Side-chain swaps in a minibinder for acyl-homoserine-lactone synthase

The starting design is an 89-residue minibinder that rests its first helix, and part of its second, against acyl-homoserine-lactone synthase from Pseudomonadota. Nothing here is measured: every structure and every effect on binding is a computed prediction.

Target sequence: MALQINIAARREFQSRDLWEMHTLRAKVFQGRLGWEVPVLSGMEIDGYDALDPHYMMMREPGAGAKAGILRGCWRLLPTEGPYMLKDSFSQLLHGQPAPCDEHIWELSRFAIETGGSSHFGFSEITMESISAIIRYGHEHGIERYVTVTTTAIERLLRRAGVVTERLGPPLVIGIETAVALYVDIEPTCEVLFDRRLAS

Starting design: SLANRRAQRAINMAAGSLKTALNFLEFKTADEAKAIVKKTADDEAAFPSQYEIILEVEEEKEKYVIFKITFINKANPTITQTIYVRMNL

Along binder helix 1, Arg9 forms a salt bridge with target Asp87, and Met13 lies against target Gly47 and Tyr48. Binder Ser17, Thr20 and Ala21 meet target loop residues Asp46, Ile45 and Leu40, respectively. Binder Phe24 sits among target Leu18, Trp19, His22, Met43 and Ile45, while Thr40, in binder helix 2, also reaches target Leu40. Every swap is made in the binder, on the best design so far, called the parent.

Design 1. Does p.Asp43Ile give better predicted affinity than the parent has? Result: No, far poorer affinity is predicted. Asp43, in binder helix 2, only grazes target Leu40, yet with isoleucine there the binder cannot be placed reliably. So faint a contact does not explain so large a drop. The parent stays.

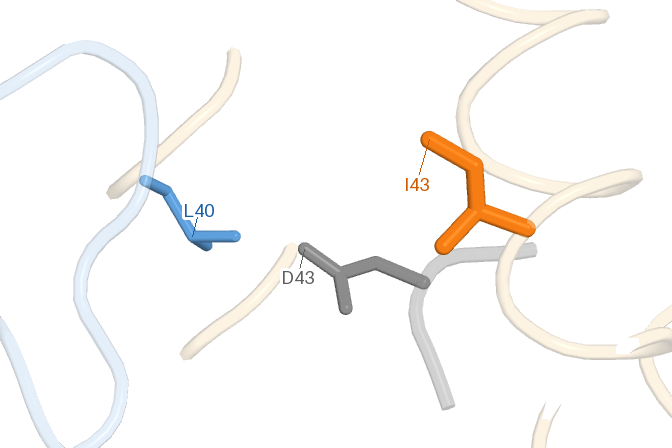
The p.Asp43Ile swap near target Leu40, overlaid on the parent's pose, with the old side chain gray, the new one orange and target residues blue. These views use one predicted model apiece and draw its polar contacts as dashes; the text follows the consensus of the predictions, so the two can differ.

Design 2. True or false: p.Arg9Lys with p.Thr40Phe would boost predicted affinity. Result: False; modelled affinity goes down. The parent pairs binder Arg9 with target Asp87 and binder Thr40 with target Leu40, whereas the variant has no dependable pose. The bulky phenylalanine may crowd the target loop, but either swap could be responsible, and neither is kept.

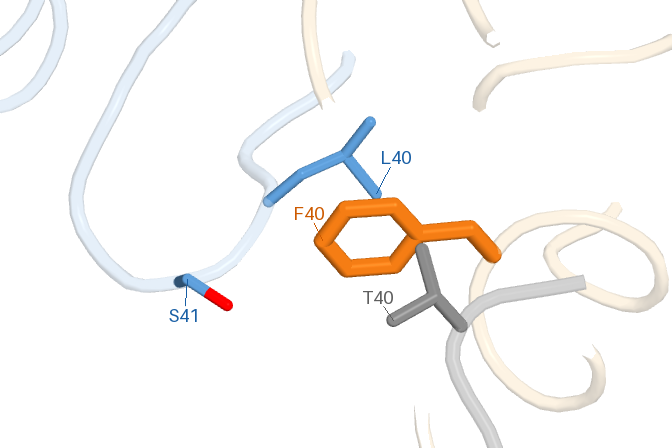
The p.Thr40Phe swap beside target Leu40 and Ser41.

Design 3. Is the variant with p.Arg6Ala and p.Phe24Arg predicted to bind worse than the parent? Result: Yes, far worse. Binder Arg6 has no lasting target contact, but binder Phe24 occupies the largely hydrophobic patch around target Leu18, Trp19 and Met43. The variant's placement is uncertain. Burying a charge in that patch is the likelier cause, although the swaps are not tested separately. Both are dropped.

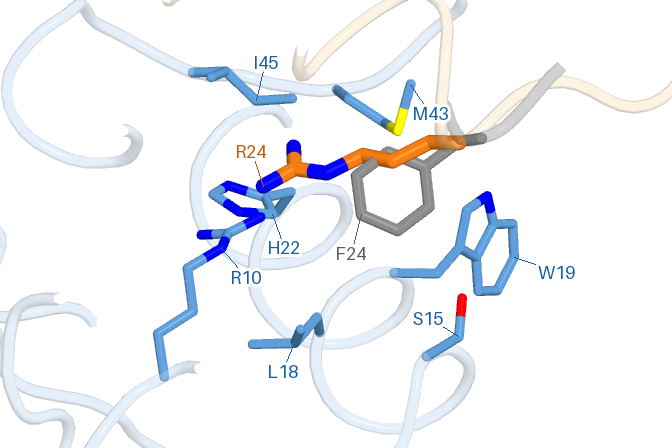
The p.Phe24Arg swap, overlaid on the parent's pose, near target Leu18, Trp19, His22, Met43 and Ile45.

Design 4. How would you characterise the binding outcome of p.Arg9Gln? Result: Greatly improved predicted binding. Binder Gln9 replaces the salt bridge to target Asp87 with a hydrogen bond and also rests against target Pro82. A shorter, neutral side chain may fit here more comfortably while still offering the aspartate a polar partner. This design becomes the parent.

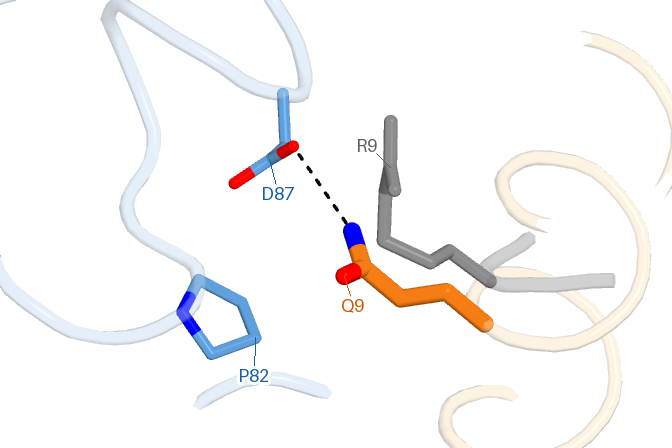
The p.Arg9Gln swap with target Pro82 and Asp87.

Design 5. Could you tell me whether p.Phe24Ile with p.Glu44Ala tends to improve or spoil binding? Result: The pair is predicted to improve it greatly. Binder Ile24 keeps target Leu18, Trp19 and Met43, gives up His22 and Ile45, and adds Ser15. In binder helix 2, Glu44 has no stable partner, while Ala44 brushes target Leu40. Elsewhere, binder Ser17 gains target Ile45, and binder Leu25 gains target Ser41 and Met43. Binder Gln9 loses target Pro82 and Asp87, and binder Ala46 loses target Leu40. The smaller side chains may let the binder settle differently against the target loop, though neither swap can take sole credit. Both are carried forward.

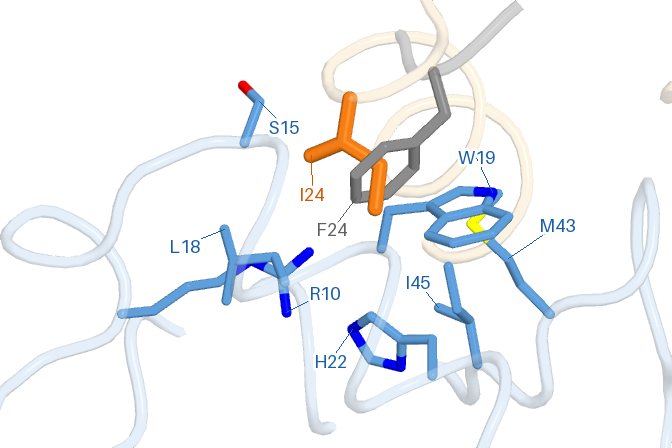
The p.Phe24Ile swap among target Ser15, Leu18, Trp19, His22, Met43 and Ile45.

Design 6. What would you expect from p.Arg6Lys with p.Asp31Glu? Result: Expect roughly unchanged binding. Binder positions 6 and 31, in helices 1 and 2, make no persistent target contact before or after. Each swap also preserves charge, so the interface probably feels little difference. The parent stays.

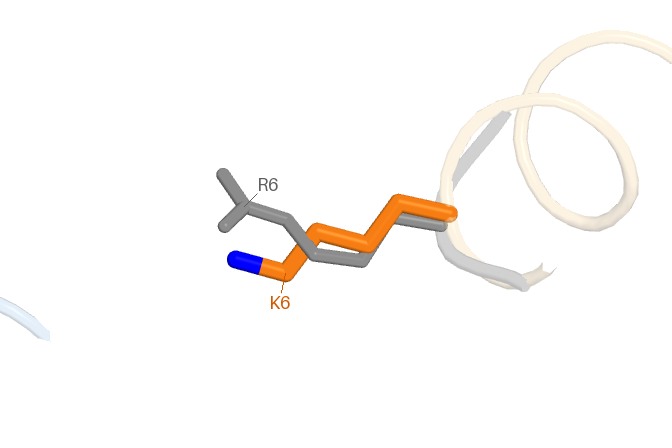
The p.Arg6Lys swap, with no target residue near enough to draw.

Design 7. Does p.Thr40Asn with p.Ala44Val give better predicted affinity than the parent has? Result: No, poorer affinity is predicted. In the parent, binder Thr40 lies against target Leu40 and hydrogen-bonds to target Ser41. Asparagine bonds to that serine, including its backbone, but gives up the leucine. Binder Val44 now presses on target Leu40, while binder Asp43 loses both that leucine and its bond to the target Ser41 backbone. The new contacts seem to displace a better arrangement. Neither swap is kept.

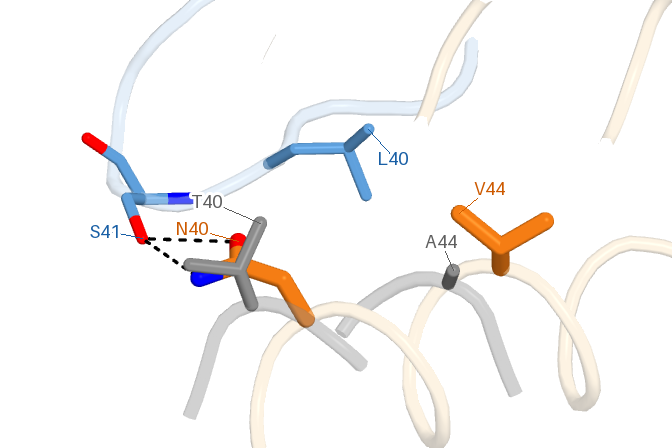
The p.Thr40Asn and p.Ala44Val swaps beside target Leu40 and Ser41.

Design 8. True or false: p.Leu25Tyr would boost predicted affinity. Result: False; computed affinity goes down. Leu25, in a binder loop, lies against target Ser41 and Met43. Tyrosine keeps both contacts and adds a hydrogen bond to that serine's backbone, so the contacts alone do not explain the loss. Leucine stays.

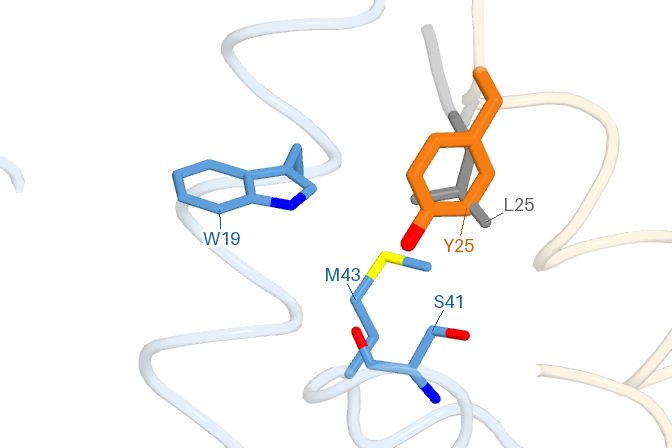
The p.Leu25Tyr swap with target Trp19, Ser41 and Met43.

Design 9. Is the variant with p.Ala21Ser and p.Asp43Ile predicted to bind worse than the parent? Result: Yes, far worse. In the parent, binder Ala21 and Asp43 both touch target Leu40, and the aspartate hydrogen-bonds to the target Ser41 backbone. The variant finds no convincing position. An isoleucine side chain cannot make that bond, and the same swap does badly alone in design 1, so it is the main suspect. The serine's share is unknown. Both swaps are dropped.

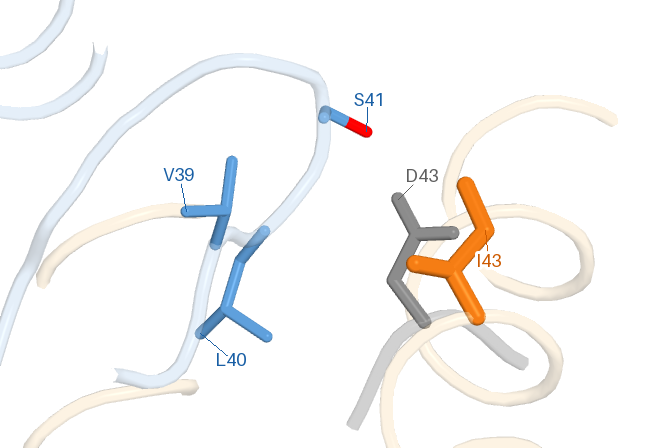
The p.Asp43Ile swap, overlaid on the parent's pose, near target Val39, Leu40 and Ser41.

Design 10. How would you characterise the binding outcome of p.Pro48Tyr? Result: Improved predicted binding. Pro48, in a binder loop, has no regular partner, whereas tyrosine lightly touches target Pro38 and Ile45. Binder Thr40 also gains packing against target Ser41. The ring may extend the nonpolar interface, or removing proline may let the loop adjust; such light contacts leave the reason open. This design becomes the parent.

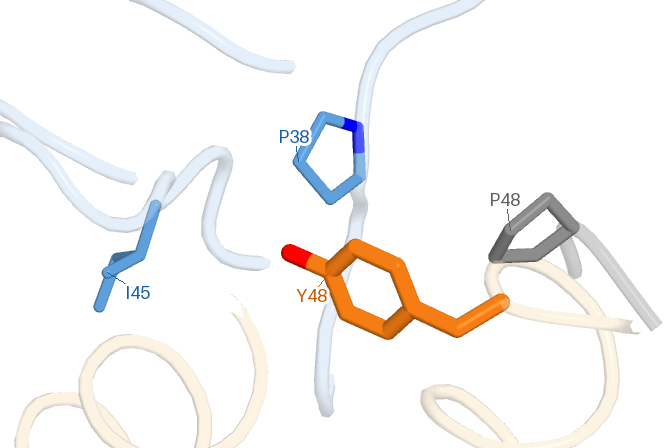
The p.Pro48Tyr swap near target Pro38 and Ile45.

Design 11. Could you tell me whether p.Lys39Glu tends to improve or spoil binding? Result: In the prediction, it seems to do neither. At this position in binder helix 2, both side chains only skim target Ser41, which suggests that charge matters little here. The parent stays.

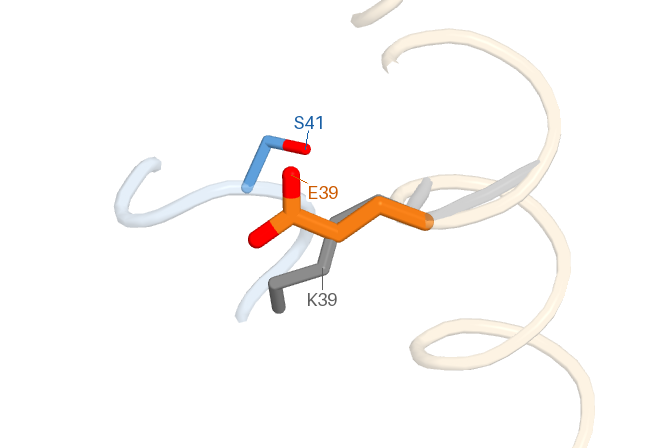
The p.Lys39Glu swap beside target Ser41.

Design 12. What would you expect from p.Gly16Met? Result: Expect about the same binding. In binder helix 1, methionine turns glycine's glancing contact with target Ala50 into a fuller one. There appears to be room for a long side chain, but little reward for it. The swap is not kept.

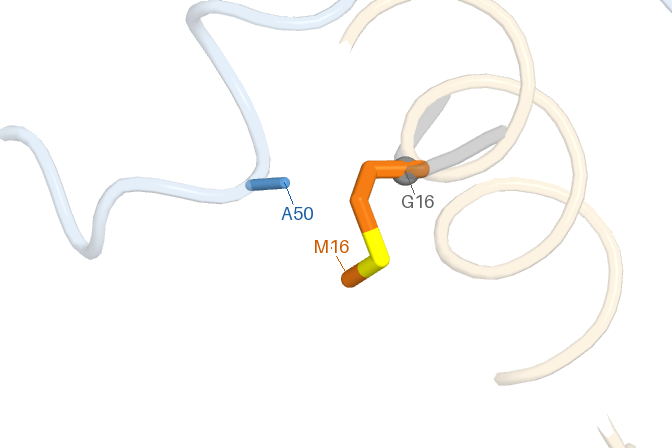
The p.Gly16Met swap beside target Ala50.

Design 13. Does p.Thr20Leu give better predicted affinity than the parent has? Result: No, modelled affinity is about equal. Binder Leu20 retains threonine's contacts with target Ile45 and Asp49 and adds target Arg10 and Ala50, while binder Gln9 regains target Pro82. Placing a hydrophobic group beside charged residues may offset the extra packing. Threonine stays.

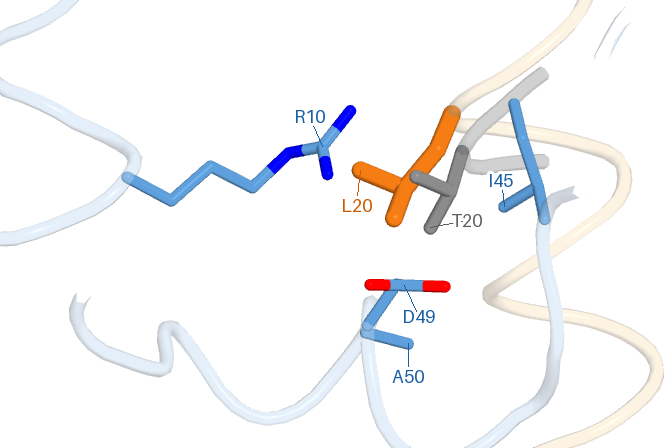
The p.Thr20Leu swap among target Arg10, Ile45, Asp49 and Ala50.

Design 14. True or false: p.Ala21Phe would boost predicted affinity. Result: False; computed affinity falls sharply. Binder Ala21 meets only target Leu40, whereas phenylalanine also reaches target Ser41, Met43 and Ile45. However, binder Leu25 loses target Ser41 and Met43, and binder Ser17 trades its packing against target Ile45 for a hydrogen bond to that residue's backbone. The ring seems to act as a wedge, taking surface that its neighbours already cover. Alanine stays.

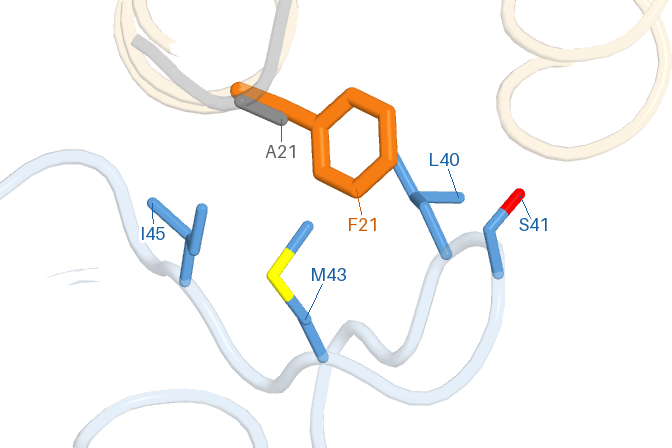
The p.Ala21Phe swap with target Leu40, Ser41, Met43 and Ile45.

Design 15. Is the p.Asn23Asp variant predicted to bind worse than the parent? Result: No, it comes out equivalent. Asn23, in binder helix 1, grazes target Ser15, and aspartate holds no lasting contact. Binder Tyr48 settles against target Pro38 while binder Leu25 loses target Ser41, small shifts that may cancel. The parent stays.

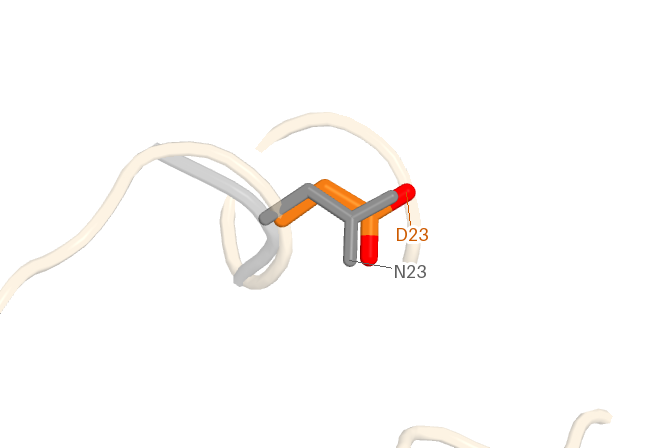
The p.Asn23Asp swap, with no target residue within drawing distance.

Design 10 is the best overall, carrying p.Arg9Gln, p.Phe24Ile, p.Glu44Ala and p.Pro48Tyr. It is predicted to bind far better than the starting design, and its interface is modelled with confidence.

Final sequence: SLANRRAQQAINMAAGSLKTALNILEFKTADEAKAIVKKTADDAAAFYSQYEIILEVEEEKEKYVIFKITFINKANPTITQTIYVRMNL

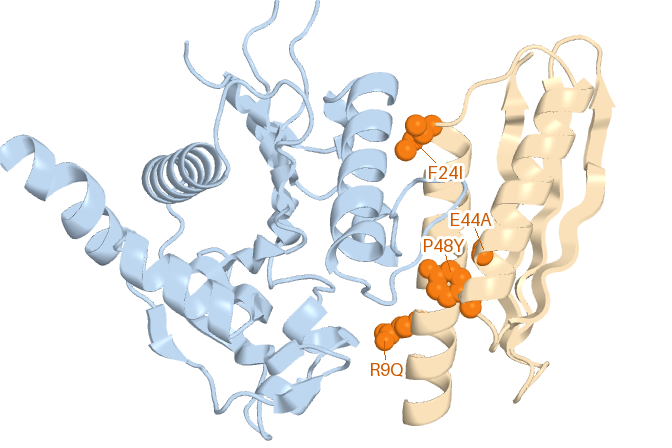
The whole final complex, with the target pale blue, the binder pale orange and the side chains that differ from the start as orange spheres.

What does this target want from a binder? The predictions favor a close fit along the target's stretch from Glu36 to Asp49. Binder Met13, Ser17 and Thr20 cover target Ile45 through Asp49, and binder Phe47 covers target Glu36 through Pro38. Around target Leu40 and Ser41, the favored binder residues are a small Ala21, together with Thr40 and Asp43, which combine packing with hydrogen bonds. Aliphatic binder Ile24 and Leu25 meet target Met43, with the isoleucine also reaching target Leu18.

The predictions also favor neutral glutamine at binder position 9, tyrosine at 48, and Ile24 with Ala44 as a pair, although positions 9, 44 and 48 make no firm contact in the final model. They argue against aromatic bulk at binder positions 21 and 25 and isoleucine at 43. Less certainly, because these swaps come in pairs, they disfavor arginine at 24, phenylalanine or asparagine at 40, and valine at 44. Added contact alone, as at binder positions 16 and 20, brings no predicted gain.